# Trial by trial: editing an antibody Fv against a cupin-domain protein

The target is a cupin type-2 domain-containing protein from Anaerolineae: MKESEVMIKTETVRVRIMSLEPRETADWHYHTEVTDDIFCLTGTIMVRMKEPDEAVELTPGKRCRIKPRRTHQLENPDEETATYLLIQGVGKYDFNVAGI

The starting binder is an antibody Fv, with each chain numbered sequentially as shown: VH: QVQLTESGPGLVAPSQSLSITCTVSGFKLTNSVSHWVRQPPGKGLEWLVVIDFYGDESYNSALKSRLSISKDNSKSQVFLKMNSLQTDDTAMYYCARFNGQAYWGQGTTLTVSS VL: DIELTQSPATLSVTPGDSVSLSCRASQSIENNLHWYQQKSHESPRLLIKYVSTSASGIPSRFSGSGSGTDFTLSINSVETEDFGMYFCQQNRDQPLTFGGGTKLEIK

Predicted complex (target, then binder):
């Protein structure tokens, strides 16, 4: 996974463009304060969430919102690089590994 | 097969700096999350820091001013640096990956002594 | 930080006994509680994840229960290979925290 552009980074808000290589996954995690807003820009992003179990496929122009403390995983299911806009806020950023 | 191996200096004098390397195999660092955890002799485990797949770092606040983490994806290595070492920093230092399972290195001992 | 308090600190038993180890969290961690075994000179070994789910390869004599703030690891019919340290760990919030441990030793 690669951060290709940082648009905003403050103590409470992060806005950046991210890339997922073909078949790449971002391990299960959650944030305690920030809301994630994920907007697909190119390619396809699968967003999986728990409690309740949910899977959302994002194609360009689609978005998914993930509330604080909701465990989630991102995957590029395809053979081409996918890109997305990631908006995180408002709140203190943290990163909590889910599972073990 | 997933493997993590720590290497470090072993013995360091007080006030000096520590550098420990975790070498990984069986997974890519670019899409993974790496943790450092330490254990003083005969004591419990203390979580130190994580570097996430966004490249952001989150530190145990009690140690934040003395710690830094970084990685080199091309060498499959994660690095821990700790400054201003004191004798109570003596511990086994582990790198770990948690992903539905718990993968721990064998650990590397750091002794801080005059 | 979320504090995990384990009791007892030491548990002396004879092989064949059944025992329970306690872990209490300073605030609700829902089901985000995991148990590790650590034998002398070894890395921690995951036993139970998410309160009650056995990790791969863990004998059925180990089981977990609880929720919220009060959690229990049970060992039915302790075997000689089970002596060592047991830690609980939470991953609800950073920093990740571990309990102080319970030493299971032969009587």
């Amino acid at each position: 996974m690669k951060e290709s552009e940082v648009m905003i980074k403050t103590e409470t808000v992060r806005v950046r463009i991210m890339s997922l290589e073909p078949r790449e996954t971002a391990d299960w995690h959650y944030h305690t304060e920030v809301t994630d807003d994920i907007f697909c820009l190119t390619g396809t992003i699968m967003v999986r969430m728990k409690e309740p179990d949910e899977a959302v496929e994002l194609t360009p122009g689609k978005r998914c919102r993930i509330k604080p403390r909701r465990t989630h995983q991102l995957e590029n299911p395809d053979e081409e690089t996918a890109t997305y806009l990631l908006i995180q806020g408002v709140g203190k950023y943290d990163f909590n590994v889910a599972g073990i | 097969q997933v493997q993590l191996t720590e290497s470090g200096p072993g013995l360091v004098a007080p006030s000096q700096s520590l550098s420990i390397t975790c070498t990984v195999s069986g997974f890519k660092l670019t899409n993974s999350v790496s943790h450092w955890v330490r254990q003083p002799p005969g004591k419990g485990l203390e979580w130190l820091v994580v570097i996430d797949f966004y490249g952001d770092e989150s530190y145990n606040s009690a140690l934040k001013s003395r710690l830094s983490i970084s990685k080199d994806n091309s060498k499959s290595q994660v690095f821990l640096k700790m400054n201003s070492l004191q004798t109570d920093d003596t511990a086994m230092y582990y790198c770990a990956r948690f992903n539905g399972q718990a993968y721990w290195g064998q650990g590397t001992t750091l002794t801080v002594s005059s | 930080d979320i504090e995990l308090t384990q009791s007892p600190a030491t548990l002396s038993v004879t092989p064949g006994d059944s025992v329970s180890l306690s872990c209490r969290a300073s605030q609700s961690i829902e089901n985000n509680l995991h148990w590790y075994q650590q034998k002398s000179h070894e890395s921690p070994r995951l036993l139970i994840k998410y309160v009650s789910t056995s990790a791969s390869g863990i004998p059925s004599r180990f089981s977990g229960s609880g929720s919220g703030t009060d959690f229990t690891l049970s060992i039915n019919s302790v075997e000689t290979e089970d002596f060592g340290m047991y830690f609980c760990q939470q991953n609800r919030d950073q920093p990740l925290t571990f309990g102080g441990g319970t030493k299971l030793e032969i009587k």

Nothing here has been tested at the bench: every structure and every effect on binding is a computed prediction.

Trial 1. We begin in the second heavy-chain loop, CDR-H2, with two edits, heavy p.Asp52Ile and heavy p.Asp56Met. The double variant, set against the starting design as the reference, is predicted to be a weaker binder of the target, so neither edit is kept. In the reference, Asp52 hydrogen-bonds to the target's Tyr93 and packs on its Phe95, while Asp56 forms salt bridges with the target's Lys9, Arg14 and Arg16. The variant's own pose is too uncertain to read. A likely reason is that Ile and Met, both uncharged and nonpolar, cannot replace those polar and ionic contacts.

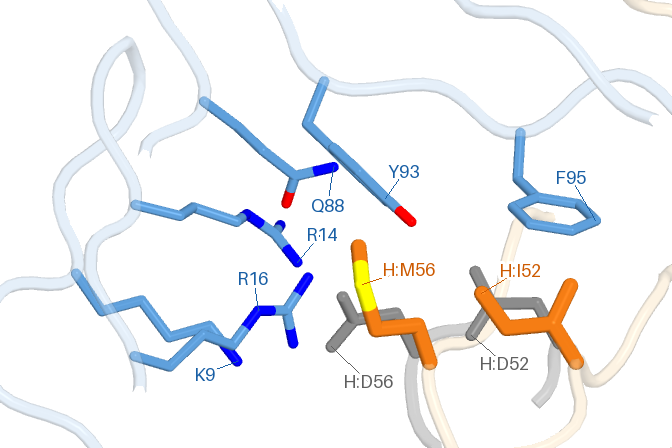
Heavy p.Asp52Ile and p.Asp56Met near target Arg14, Arg16, Tyr93 and Phe95, laid onto the earlier pose, with old side chains gray, new ones orange and target residues blue. Dashes in these pictures mark polar contacts in a single prediction; the text counts only contacts that most of the models share.

Trial 2. The next pair spans both chains: heavy p.Asn99Phe in CDR-H3 and light p.Gln94Tyr in CDR-L3. Under these edits, the predicted affinity of this binder moves downward, and the reference stays as it is. Before the change, heavy Asn99 packs on the target's Asp27. Light Gln94 hydrogen-bonds to the backbone of the target's Phe95 and packs on Asn96. The model offers no reliable placement for the new side chains, so what replaces these contacts is unknown. Both edits bring in bulkier aromatic rings, which may fit poorly here, but the trial cannot say which one does the harm.

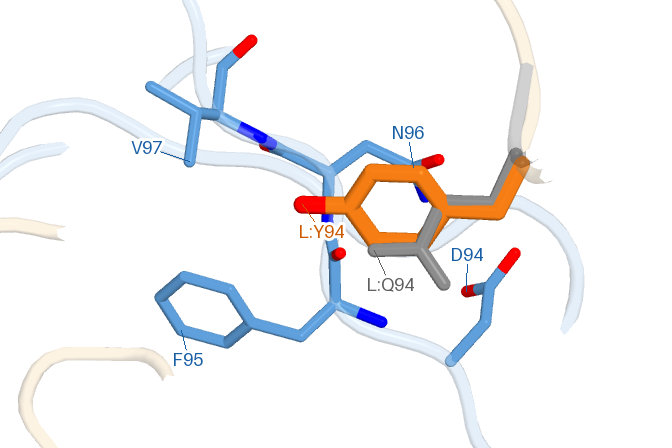
Light p.Gln94Tyr, laid onto the earlier pose, near target Asp94, Phe95, Asn96 and Val97.

Trial 3. We stay in CDR-H3 with heavy p.Asn99Gln and heavy p.Gln101Gly. Following these edits, this binder is predicted to bind the target much more tightly, and the pair becomes the new reference. Residue 99 moves its packing from the target's Asp27 to Val97, while residue 101 only grazes Ile100 before and after. Elsewhere, light Lys49 gains a hydrogen bond to the backbone of Ile100 and light Tyr50 now packs on that residue, though heavy His35 and light Leu46 each lose a contact. The longer Gln side chain may reach the target better than Asn, but the two edits arrive together and share the credit.

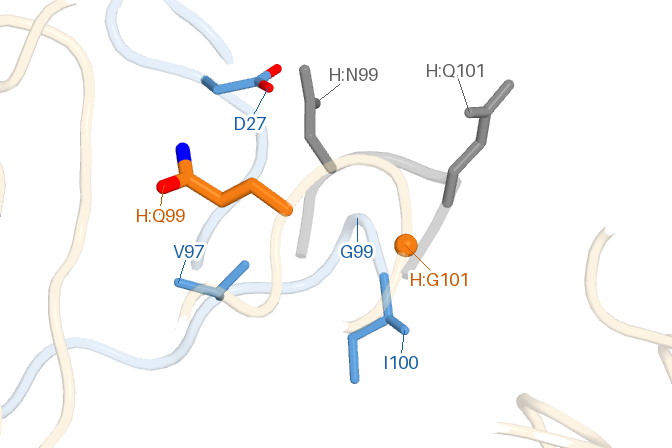
Heavy p.Asn99Gln and p.Gln101Gly near target Asp27, Val97, Gly99 and Ile100.

Trial 4. Now a single edit at the far end of CDR-H2, heavy p.Ser58Gly. This variant, set against the running best, is predicted to be an equivalent binder of the target, and it is not carried forward. Ser58 only brushes the target's Tyr93 and Asp94, and Gly58 makes no lasting contact at all. Removing so small a side chain from so light a contact plausibly costs little. Heavy Asn31 also shifts, trading its packing on Glu24 for hydrogen bonds to Thr25 and the backbone of Asp27.

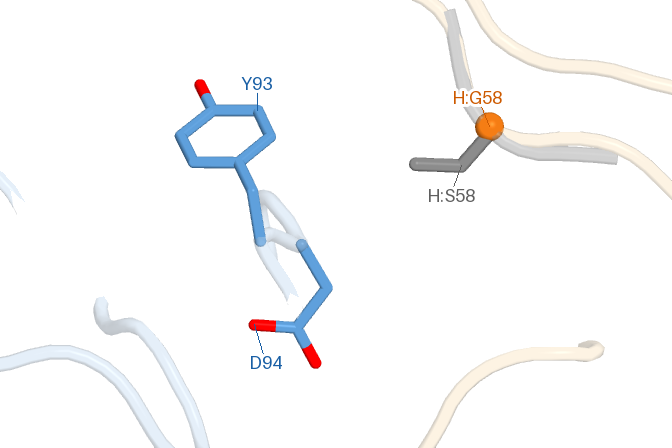
Heavy p.Ser58Gly near target Tyr93 and Asp94.

Trial 5. Two edits come together, heavy p.Asp56Ser in CDR-H2 and heavy p.Phe98Leu in CDR-H3. Under them, the predicted affinity of this binder moves sharply downward, and the reference holds. Asp56 starts with salt bridges to the target's Lys9, Arg14 and Arg16, despite sitting near the like-charged Glu3. Phe98 starts packed on Ile100. The variant's pose cannot be trusted, so its new contacts stay unread. Ser has no charge to pair with the arginines, which probably contributes, but the share owed to Leu98 remains open.

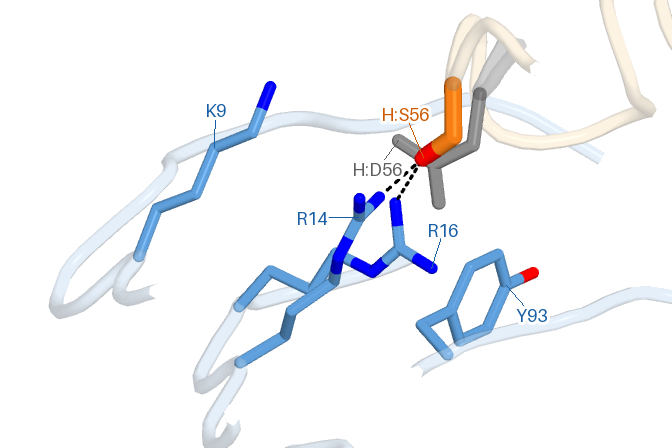
Heavy p.Asp56Ser near target Lys9, Arg14, Arg16 and Tyr93.

Trial 6. Here residue 98 is tested alone, with heavy p.Phe98Tyr. Following this edit, this binder is predicted to bind the target less tightly, and Phe98 stays. The Phe ring packs on the target's Ile100, whereas the Tyr ring packs on Val97 and Ala98 instead. The neighboring heavy Gly100 loses its backbone hydrogen bond to Gly99, and light Lys49 loses its bond to the backbone of Ile100. The ring survives and only a hydroxyl is added, so the extra size and polarity seem unwelcome at this greasy contact.

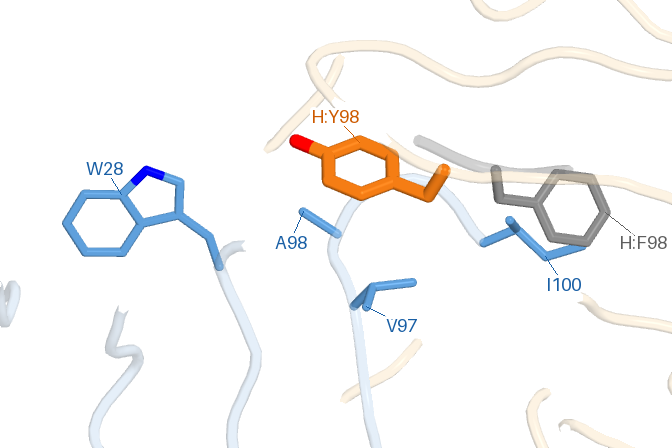
Heavy p.Phe98Tyr near target Trp28, Val97, Ala98 and Ile100.

Trial 7. Back in CDR-H2, the edits are heavy p.Asp52Glu and heavy p.Ser58Thr. This variant, set against the running best, is predicted to be a far weaker binder of the target, and neither edit is adopted. Yet Glu52 keeps the hydrogen bond to the target's Tyr93 and the packing on Phe95, and Thr58 merely gives up a faint touch. Light Tyr50 loses a hydrogen bond to the backbone of Ala98, while heavy Asn31 and Val33 gain contacts near Thr25 and Asp27. These changes don't account for so large a drop.

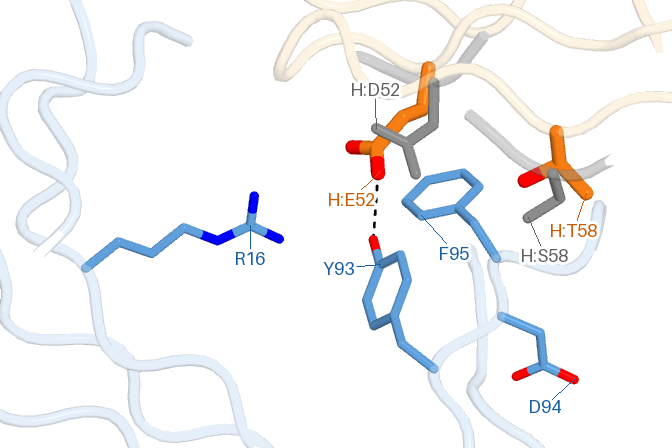
Heavy p.Asp52Glu and p.Ser58Thr near target Arg16, Tyr93, Asp94 and Phe95.

Trial 8. This pair joins heavy p.Thr30Tyr in CDR-H1 with heavy p.Tyr54Asp in CDR-H2. Under these edits, the predicted affinity of this binder moves downward, and the reference is unchanged. Residue 30 exchanges a backbone hydrogen bond with the target's Met1 for contacts with Leu20 and Glu21. Tyr54 packs on Met1, Arg16, Met18, Leu86 and Phe95, while Asp54 keeps only the packing on Arg16 and Met18, adding a salt bridge to Arg16 and a hydrogen bond to Ser4. It seems the new polar contacts don't repay the lost aromatic packing, though Tyr30 may share the blame.

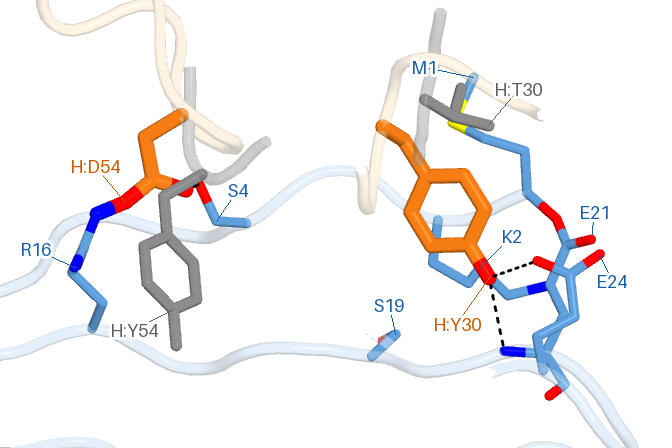
Heavy p.Thr30Tyr and p.Tyr54Asp near target Met1, Ser4, Arg16, Glu21 and Glu24.

Trial 9. Residue 54 returns in heavy p.Tyr54Leu, paired with light p.Tyr50Ala in CDR-L2. Following these edits, this binder is predicted to bind the target less tightly, so both tyrosines remain. Leu54 still packs on the target's Met1 and Met18 but drops Arg16, Leu86 and Phe95. Light Tyr50 hydrogen-bonds to the backbone of Ala98 and packs on Ile100, whereas Ala50 holds nothing steadily. Both replacements are smaller and lack an aromatic ring, a reasonable explanation for the lost contact, but the trial doesn't separate them.

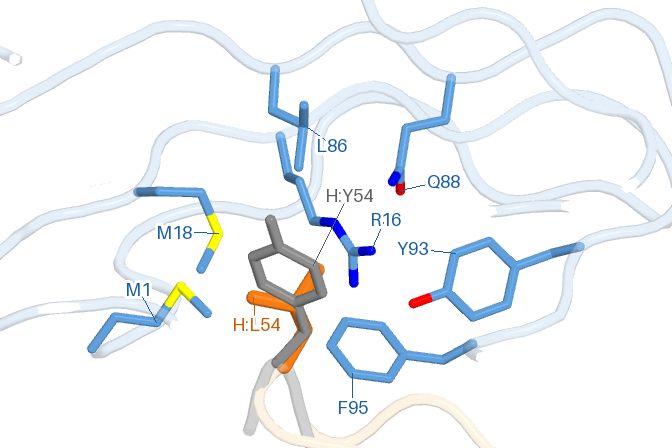
Heavy p.Tyr54Leu near target Met1, Arg16, Met18, Leu86 and Phe95.

Trial 10. A single edit now, heavy p.Asp52Asn in CDR-H2. This variant, set against the running best, is predicted to be a stronger binder of the target, and Asn52 enters the reference. Like Asp52, it hydrogen-bonds to the target's Tyr93 and packs on Phe95. Around it, heavy Asn31 gains contacts with Thr25 and Asp27, while heavy Asp56 loses its salt bridge with Lys9. The edit removes a negative charge while keeping the local contacts, so a neutral amide may simply suit this spot better.

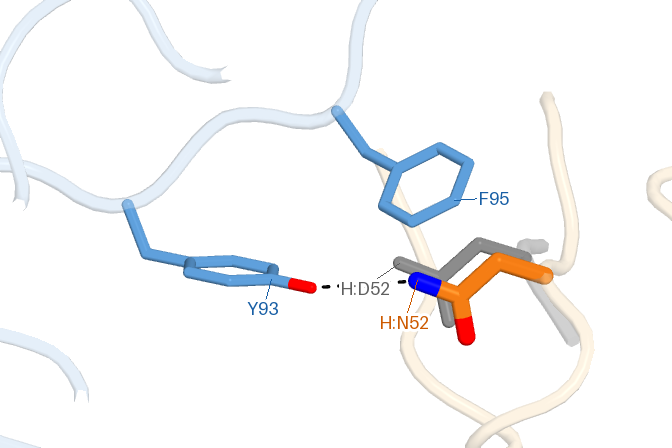
Heavy p.Asp52Asn near target Tyr93 and Phe95.

Trial 11. The same kind of swap moves along the loop to heavy p.Asp56Asn, on its own. Under this edit, the predicted affinity of this binder moves sharply downward, and Asp56 stays. In the reference it forms salt bridges with the target's Arg14 and Arg16, and both hydrogen-bonds to and packs on Tyr93. No dependable pose shows what Asn56 does instead. Since Asn is nearly the same size but neutral, the lost charge is the likely cause.

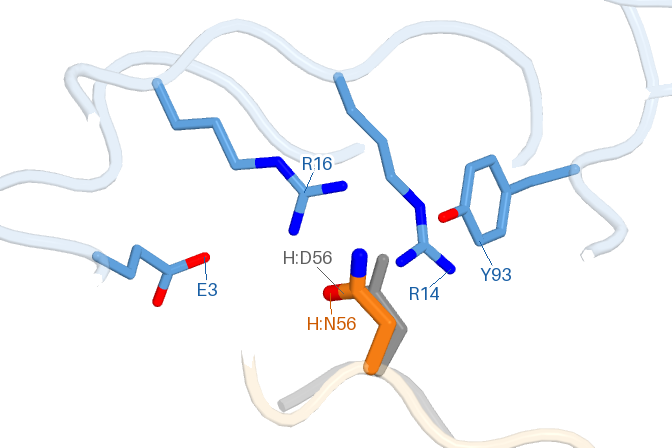
Heavy p.Asp56Asn, laid onto the earlier pose, near target Glu3, Arg14, Arg16 and Tyr93.

Trial 12. Two heavy-chain edits follow, p.Asn52Tyr in CDR-H2 and p.Phe98Glu in CDR-H3. With them, this binder is predicted to bind the target far less tightly, and the reference stands. Asn52 has its hydrogen bond to the target's Tyr93 and its packing on Phe95, and Phe98 packs on Ile100. The variant's pose is too doubtful to show replacements. A charged Glu is a poor match for a greasy Ile, which may explain part of the loss, though Tyr52 may contribute too.

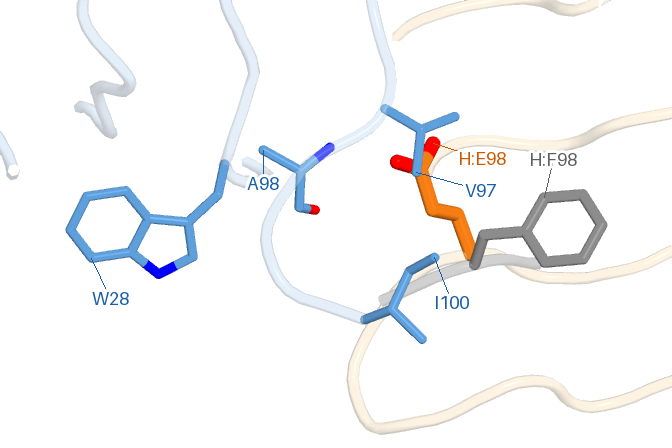
Heavy p.Phe98Glu, laid onto the earlier pose, near target Trp28, Val97, Ala98 and Ile100.

Trial 13. We turn to CDR-H1 with heavy p.Asn31His, joined by heavy p.Phe98Met in CDR-H3. This variant, set against the running best, is predicted to be a far weaker binder of the target, and neither edit is kept. Asn31 packs on the target's Glu24 and Thr25 and hydrogen-bonds to the backbone of Thr25 and, through its own backbone, to Asp27. His31 only skims Glu24. Met98 still packs on Ile100. The bulkier His may disturb this stretch, but Met98 cannot be cleared of blame.

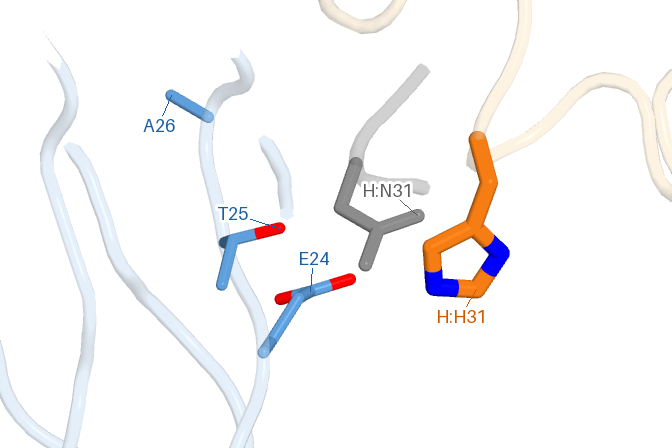
Heavy p.Asn31His near target Glu24, Thr25 and Ala26.

Trial 14. The next edits are heavy p.Asp56Gly in CDR-H2 and light p.Tyr50Ser in CDR-L2. Under them, the predicted affinity of this binder moves sharply downward, and both original residues stay. Asp56 begins with its salt bridges to the target's Arg14 and Arg16, and light Tyr50 with hydrogen bonds to the backbone of Gly99 and Ile100 plus packing on Ile100. The new pose is not reliable enough to interpret. Gly offers no charge and Ser no ring, so either loss could matter.

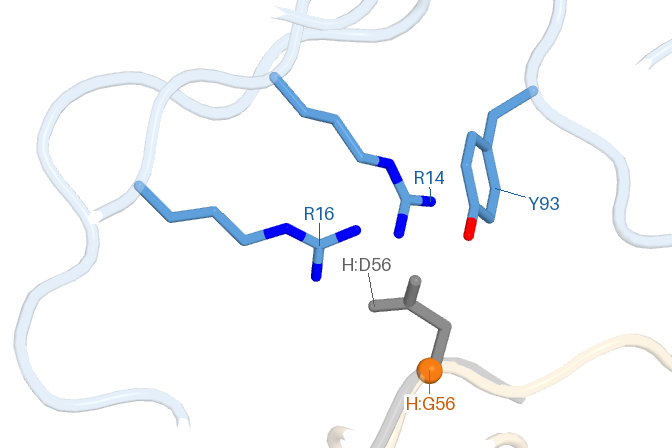
Heavy p.Asp56Gly, laid onto the earlier pose, near target Arg14, Arg16 and Tyr93.

Trial 15. Residue 31 comes back alone, as heavy p.Asn31Ser in CDR-H1. Following this edit, this binder is predicted to bind the target more tightly, and Ser31 joins the reference. It still packs on the target's Glu24 and keeps the hydrogen bonds to the backbone of Thr25 and to Asp27, giving up only the packing on Thr25. The contacts show what is preserved, not why the prediction improves.

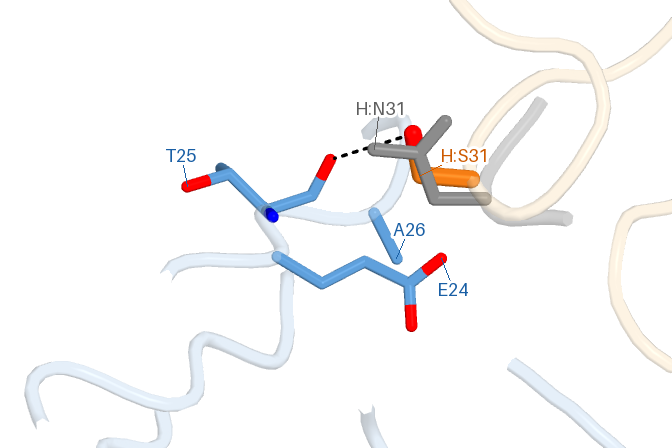
Heavy p.Asn31Ser near target Glu24, Thr25 and Ala26.

Trial 16. Last come heavy p.Thr30Ser in CDR-H1 and heavy p.Ser58Phe in CDR-H2. This variant, set against the running best, is predicted to be a stronger binder of the target, and both edits are adopted. Ser30 keeps the hydrogen bonds that Thr30 makes to the target's Met1 and Glu24. Ser58 has no steady contact, whereas Phe58 packs on Tyr93, Asp94 and Phe95. That new aromatic surface plausibly helps, though Ser30 could also contribute.

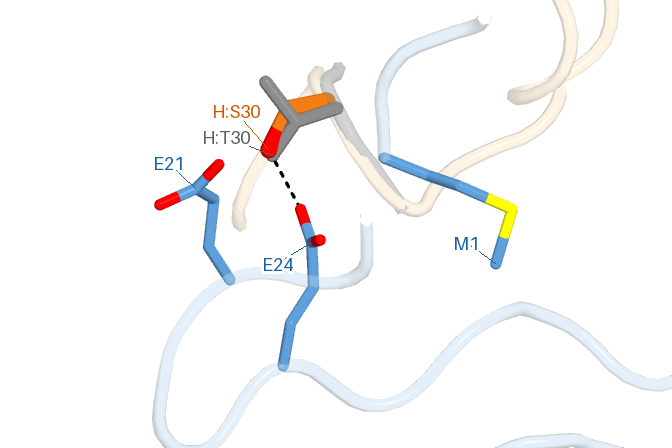
Heavy p.Thr30Ser near target Met1, Glu21 and Glu24.

The last reference is therefore the best design overall, predicted to bind far more tightly than the start. It carries heavy p.Thr30Ser, p.Asn31Ser, p.Asp52Asn, p.Ser58Phe, p.Asn99Gln and p.Gln101Gly: VH: QVQLTESGPGLVAPSQSLSITCTVSGFKLSSSVSHWVRQPPGKGLEWLVVINFYGDEFYNSALKSRLSISKDNSKSQVFLKMNSLQTDDTAMYYCARFQGGAYWGQGTTLTVSS VL: DIELTQSPATLSVTPGDSVSLSCRASQSIENNLHWYQQKSHESPRLLIKYVSTSASGIPSRFSGSGSGTDFTLSINSVETEDFGMYFCQQNRDQPLTFGGGTKLEIK

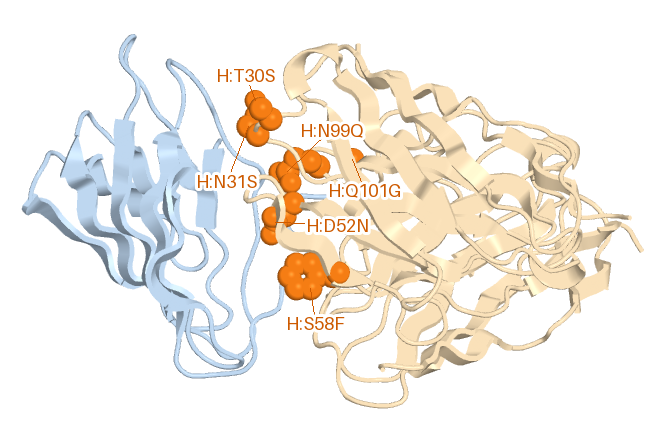
The whole final complex, with the target pale blue, the binder pale orange and the side chains that differ from the start shown as orange spheres.

So what does this target want from a binder? The predictions favor, above all, a negative charge at heavy 56, facing the target's Arg14 and Arg16. Every replacement there loses, including the neutral Asn tested alone. At heavy 52 they favor a neutral, polar Asn beside Tyr93 and Phe95; Ile, Glu and Tyr all fare worse, though always alongside another edit.

Heavy 98 favors a plain Phe against Ile100. Tyr alone is worse, and Leu, Glu and Met fall in mixed trials. Large aromatic side chains also look right at heavy 54, against Met1, Met18 and Leu86, and at light 50, against Ile100, but no trial isolates either position.

Near Glu24, Thr25 and Asp27, a small polar Ser is favored at heavy 31, while His looks risky. Heavy 30 tolerates Ser, and Tyr there is doubtful. Heavy 58 has room for Phe, and heavy 99 appears to prefer Gln to Phe, again with partners in play. The safest reading is to keep the charge at 56 and the aromatic packing, and to avoid putting charge or extra polarity against the greasy end of the target.